# Mutational analysis of a minibinder against a bacterial universal stress protein

The target was a bacterial universal stress protein.

Target sequence: MSDIKKILVPVDFSANSDKLIDYAASYAAKFSASLSLLNVIEKPMAYDGFGSAKFEEEMKAVMEGKMGTFMDEYQDKCDIREAKVVIGDTVDTILESAKDYDMIIIGTHGYRGLEKILMGSVAERVVKNSPCPVLVYNPYK

Starting binder sequence: DPPLRIITRLIDLAYVAVRGKTVYLEKRKPADKDMRLAIEIVERHAREFAEKEGFKFIVKDLPN

Predicted structure:
Amino acid sequence: MSDIKKILVPVDFSANSDKLIDYAASYAAKFSASLSLLNVIEKPMAYDGFGSAKFEEEMKAVMEGKMGTFMDEYQDKCDIREAKVVIGDTVDTILESAKDYDMIIIGTHGYRGLEKILMGSVAERVVKNSPCPVLVYNPYK
Amino acid sequence: DPPLRIITRLIDLAYVAVRGKTVYLEKRKPADKDMRLAIEIVERHAREFAEKEGFKFIVKDLPN
């Protein structure tokens, strides 16, 4: 059995992110593993006049501030070694990052409205293509 | 009917899409101040884009 030492936890700062982190911290403690938090800011599709560097800069500043607050709340509760905010495609960014980790713990929740019609679940796509084990956490059970 | 194209999304909180000459923003109520700021950034940029292109801009509030 391979040691689980580094766990990637994608966070989206939705209403369920606290439950996901609490679960991931409990799991990591059982294996003396560390957590690395990842937030992905979806890069806008290049369309004339949208998806500018200004949009990305403004969004990154907000999300880095949110991540900092999140770290202040959880730093004393578990071993968090990294917390990163990255701009990119959500699934591709998670899968590329996963190469450096022993496991992903990812929340599942379906999108509603327009996005659900056009796109599948992030968790489903990560599970299908992950280079490492994926633990899917459902906060609504 | 022209296809609907998603331009950007903010988690499950907001989506910006384009169909023909209409920009759509669908957004949910944010849980906190930081996520409210994030949605406001998305909305401002989507509105500015629609105005620059001469497109309609439609906002829909989604249930949480």

All structures and binding outcomes described here were predicted computationally rather than measured.

## 1. A38S

A38S was predicted to weaken the hold on the target. Ala38, in the binder's helix, had packed against the target's Met59, whereas serine only grazed Met59, Val62 and Met63. A hydroxyl group was probably poorly suited to these nonpolar surroundings.

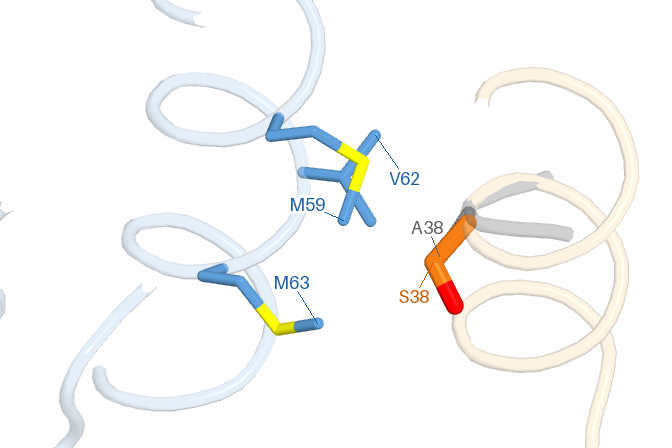
A38S beside the target's Met59, Val62 and Met63, with the old side chain in gray, the new one in orange and target residues in blue. Only one of the repeated predictions is pictured each time, with dashes for its possible hydrogen bonds; the discussion ignores those that don't recur across predictions.

## 2. I7Y

I7Y was computed to be roughly neutral for binding. Like isoleucine, tyrosine in the binder's first strand formed a backbone hydrogen bond with the target's Met45 and lay against Tyr47 and Phe50. It added packing on Pro44 and Met45, perhaps offset by the binder's Arg9 leaving the target's Met119. The starting design remained the reference.

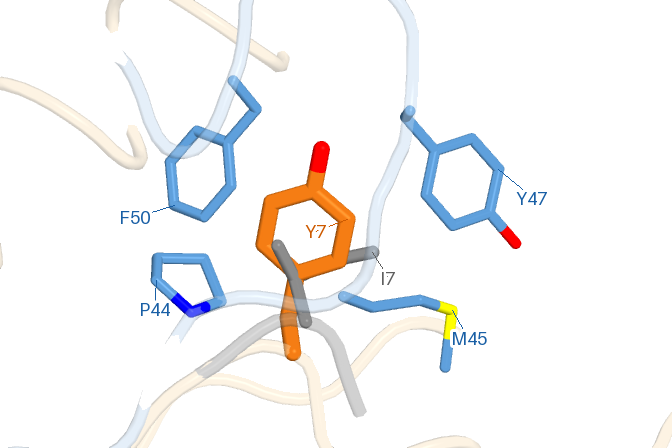
I7Y with the target's Pro44, Met45, Tyr47 and Phe50.

## 3. V16M

The modelled effect of V16M on binding was negative. Val16, in the second strand, had only brushed the target's Phe50, and methionine found no lasting contact. The binder shifted, gaining a salt bridge from its Arg5 to the target's Glu42 but losing the backbone bond to Met45 and some packing on Leu114 and Leu118. The longer side chain may have acted indirectly, by changing how the binder sat.

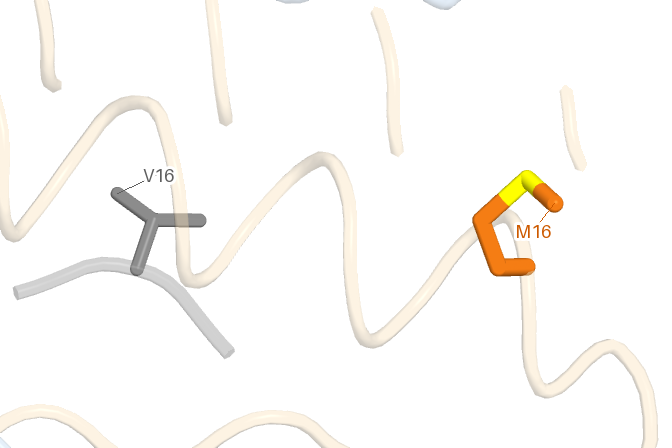
V16M, with the old binder laid onto the new pose and no target residue near enough to be drawn.

## 4. Y15F

Following Y15F, the target was expected to be bound better than by the reference. Tyr15, in the second strand, had rested on the target's Glu115. Phenylalanine kept this contact and added Leu114, while the binder's Ile11 reached the target's Ser14. Removing the hydroxyl plausibly let the ring settle against the leucine. This variant became the reference.

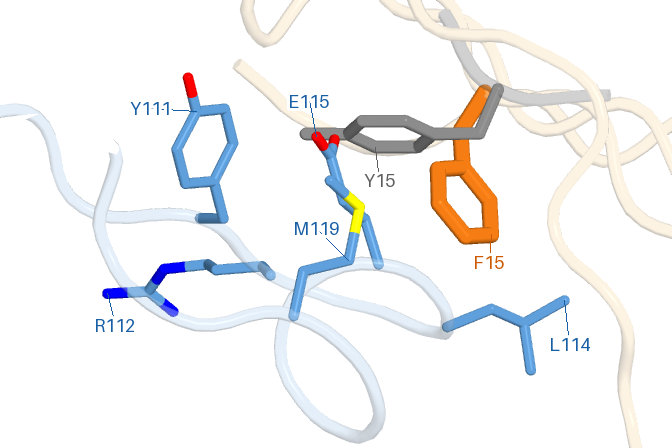
Y15F with the target's Tyr111, Arg112, Leu114, Glu115 and Met119.

## 5. I11M

The predicted interaction with the target suffered under I11M. The binder's loop residue Ile11 had contacted the target's Asp12 and Ser14, while methionine lay against Pro10, Val11 and Asp12. Elsewhere, the binder's Arg9 gained a backbone bond to the target's Glu42 but approached the like-charged Arg125, and the binder's Ala38 left the target's Met59. These wider rearrangements may have caused the decline.

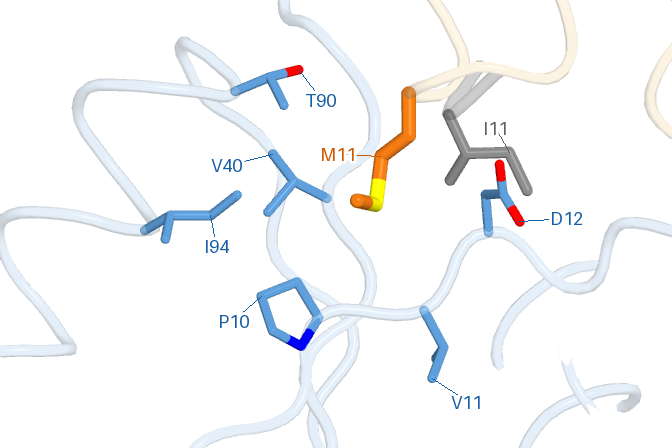
I11M near the target's Pro10, Val11, Asp12 and Val40, with the old binder laid onto the new pose.

## 6. I11Y

With I11Y, the target was predicted to be held about as tightly as before. Tyrosine retained the contact with the target's Asp12, exchanged Ser14 for Met63, and formed hydrogen bonds to Asn39 and the backbone of Val40. The cost of removing water from these polar groups may have cancelled the benefit, and isoleucine was kept.

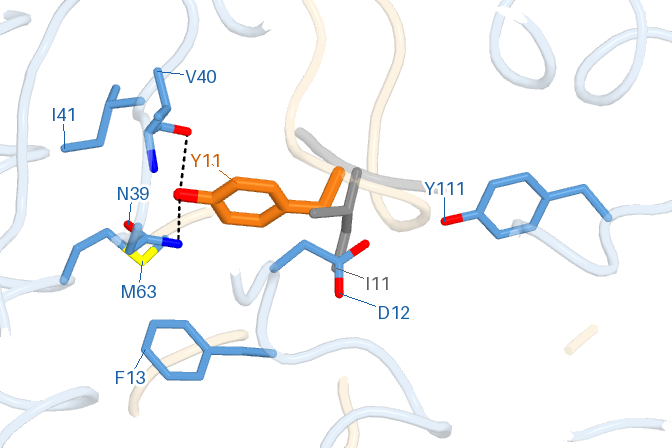
I11Y among the target's Asp12, Asn39, Val40 and Met63.

## 7. A38D

A38D was computed to be strongly unfavorable for binding. Aspartate gave up alanine's contact with the target's Met59, touching Val62 and forming a salt bridge with Lys66. That lysine in turn lost its contacts with the binder's Asp32 and Asp34. One salt bridge thus merely replaced another, while a charge entered a nonpolar patch that had seemed to disfavor even serine.

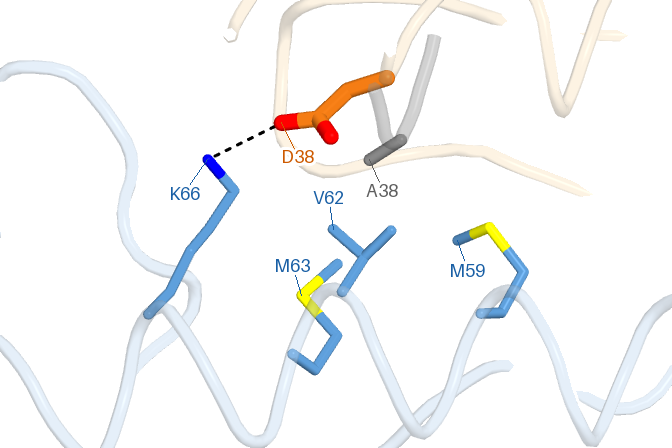
A38D with the target's Met59, Val62, Met63 and Lys66.

## 8. H45Y

H45Y had a negative effect on predicted binding. The helix residue His45 had packed on the target's Phe50, Lys54 and Phe55 and hydrogen-bonded to Glu58. Tyrosine kept only Phe55 and added Gly51, and the binder's Thr8 came away from the target's Phe50. The larger ring probably fitted poorly and disturbed neighboring packing.

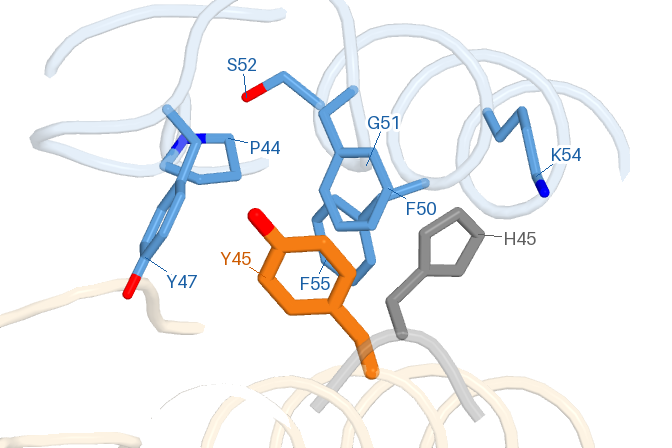
H45Y with the target's Phe50, Gly51, Lys54 and Phe55.

## 9. T8F

After T8F, the target was modelled as better bound than by the reference. Thr8, in the first strand, had contacted the target's Pro44 and Phe50, and phenylalanine extended this packing to Phe55. An aromatic ring likely filled this hydrophobic cluster better than a small polar side chain, although the binder's Met35 and Ala38 lost contact with the target's Phe13 and Met59, respectively. Y15F/T8F became the reference.

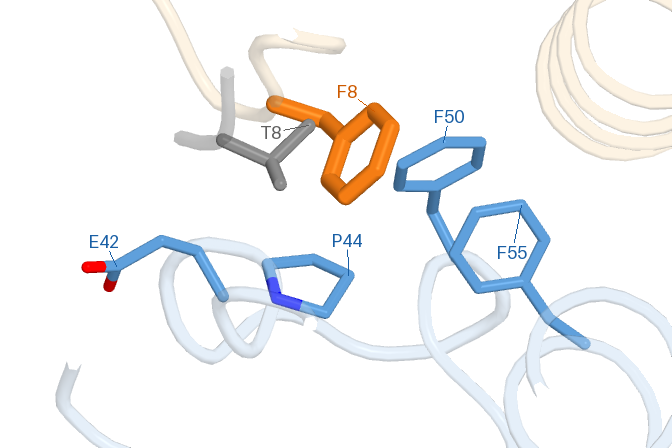
T8F with the target's Glu42, Pro44, Phe50 and Phe55.

## 10. D34Y

The computed interaction with the target benefited from D34Y. Asp34, early in the binder's helix, had touched the target's Lys66 and hydrogen-bonded to Thr69. Tyrosine lost that bond but spread across Val62, Gly65, Lys66 and Thr69, and the binder's Ala38 regained the target's Met59. Because glycine has no side chain, it probably left room for a flat ring against the target helix. Y15F/T8F/D34Y became the reference.

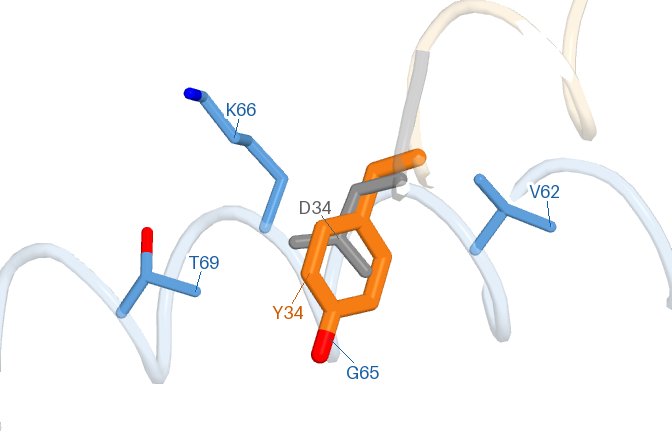
D34Y against the target's Val62, Gly65, Lys66 and Thr69.

## 11. Y34F

Y34F was expected to leave the hold on the target essentially unchanged. Phenylalanine covered the target's Val62, Gly65, Lys66 and Thr69 just as tyrosine had, suggesting that the ring rather than the hydroxyl produced the preceding step's gain. Tyrosine was retained.

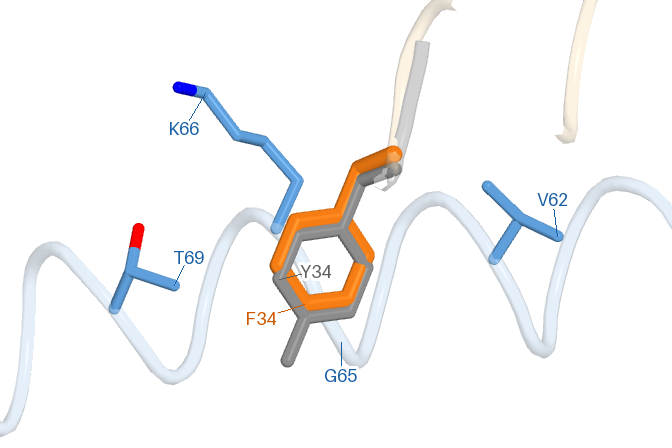
Y34F against the target's Val62, Gly65, Lys66 and Thr69.

## 12. R5K

R5K was approximately neutral for predicted binding. Arg5, in the first strand, had packed on the target's Met45, and lysine touched both Met45 and Tyr47. Both side chains offer a long aliphatic stem and a positive tip, which may have made them interchangeable. The reference was unchanged.

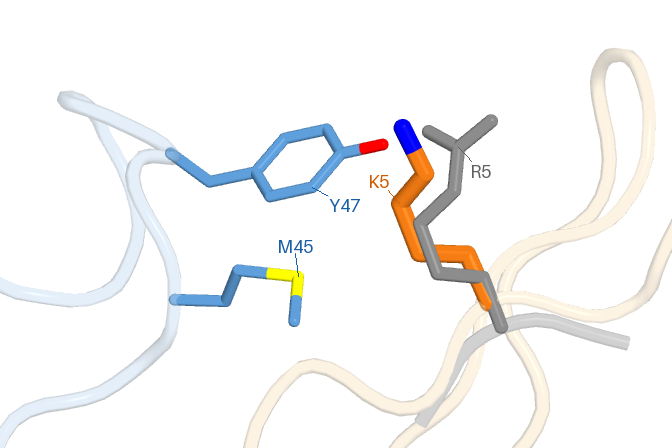
R5K with the target's Met45 and Tyr47.

## 13. A46V

The computed effect of A46V on binding was neutral. Valine turned the glancing contact between this helix position and the target's Phe50 into firmer packing, but the binder's Arg5 left the target's Met45. Other binder residues already covered Phe50, so further contact may have added little. Alanine was kept.

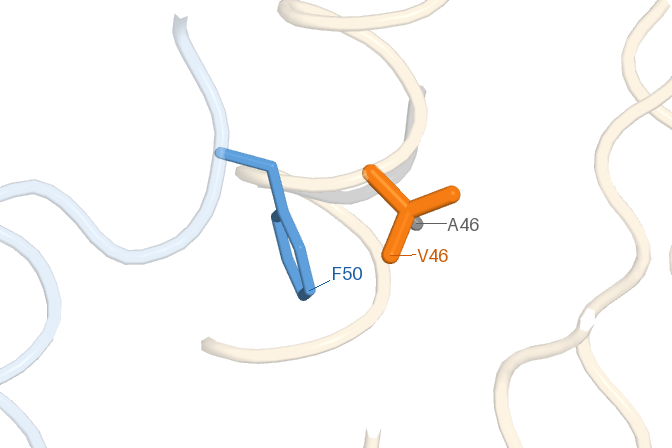
A46V beside the target's Phe50.

## 14. V42F

Following V42F, the target was predicted to be bound less well than by the reference. Val42, in the helix, had packed on the target's Phe55, and phenylalanine also reached Phe50. However, the target's Met45 lost its packing with the binder's Arg5 and Ile7, along with its backbone bond to Ile7. The bulky ring may have pushed the first strand away from the target.

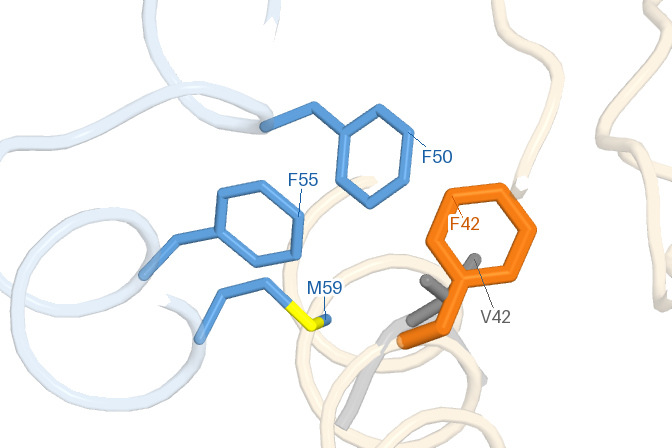
V42F with the target's Phe50, Phe55 and Met59.

## 15. H45T

The modelled interaction was largely unaffected by H45T. Threonine preserved packing on the target's Phe50 and Phe55 but lost the Lys54 contact and the hydrogen bond to Glu58. Since tyrosine had also lost Phe50 and fared worse, fitting against both phenylalanines appeared to matter more than the hydrogen bond. Histidine stayed in the reference.

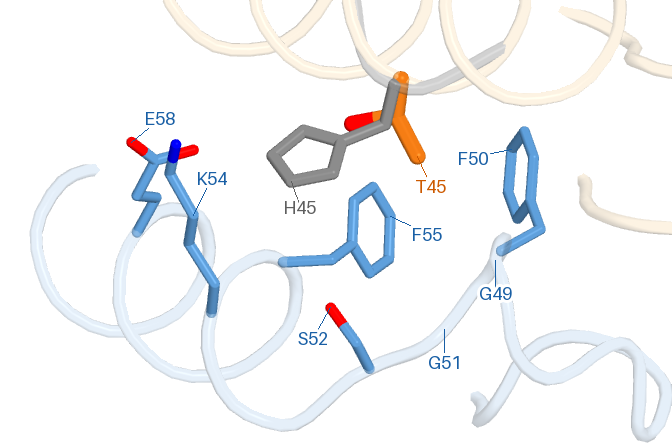
H45T with the target's Phe50, Lys54, Phe55 and Glu58.

## 16. V42K

With V42K, the target was expected to be held far more weakly. Lysine abandoned valine's contact with the target's Phe55 for Met59. The binder's Phe8 also lost the target's Phe55, and the binder's Arg5 and Ile7 no longer packed on the target's Met45. Like phenylalanine, lysine probably needed too much room, with the added penalty of an unpaired charge in a hydrophobic site.

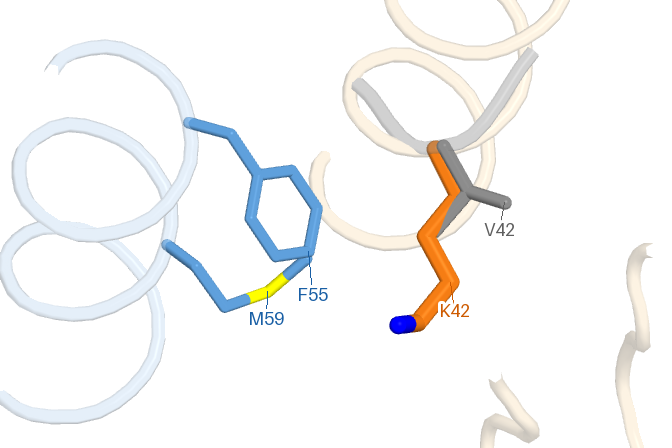
V42K with the target's Phe55 and Met59.

## 17. I11H

I11H was predicted to be about neutral for binding. Isoleucine now contacted the target's Asp12, Phe13 and Ser14, whereas histidine packed only on Asp12 and hydrogen-bonded to its backbone. As with tyrosine, a polar interaction apparently compensated for lost packing without improving on it. The mutation was not carried forward.

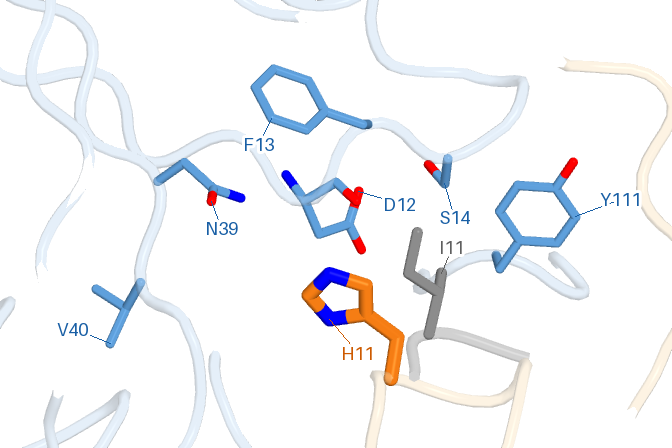
I11H with the target's Asp12, Phe13 and Ser14.

## Final design and requirements of the target

The best design was Y15F/T8F/D34Y, predicted to bind far better than the starting design through a confidently modelled interface.

Final binder sequence: DPPLRIIFRLIDLAFVAVRGKTVYLEKRKPADKYMRLAIEIVERHAREFAEKEGFKFIVKDLPN

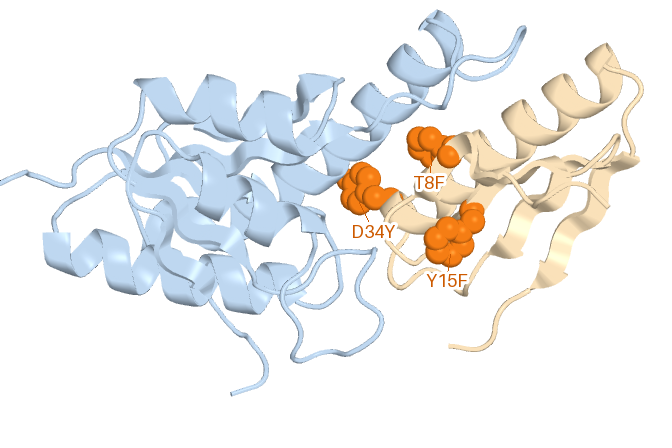
The final complex, with the target in pale blue, the binder in pale orange and side chains differing from the start as orange spheres.

The predictions favored hydrophobic coverage of the target's Pro44–Phe50 loop and the helix that followed it. Binder positions 8 and 34 were best served by aromatic rings, the former against the target's Pro44, Phe50 and Phe55, and the latter over Val62, Gly65, Lys66 and Thr69. Phenylalanine was also preferred at binder position 15, although it made no steady target contact in the final model.

Compact nonpolar residues were favored at binder positions 38 and 42, with alanine facing the target's Met59 and valine facing Phe55. Position 45 accepted histidine or threonine, both of which reached the target's Phe50 and Phe55. Binder positions 5, 7, 11 and 46 tolerated some substitution without gain. The final model also kept the backbone bond from the binder's Ile7 to the target's Met45, the helix packing of the binder's Ile41, and salt bridges from the binder's Asp32 and Arg44 to the target's Lys66 and Glu58, respectively.

The predictions disfavored polar residues at binder position 38, larger side chains at 42 and 45, and methionine at 11 or 16. The heaviest predicted losses came from placing a charge at 38 or 42, against the hydrophobic face of the target helix.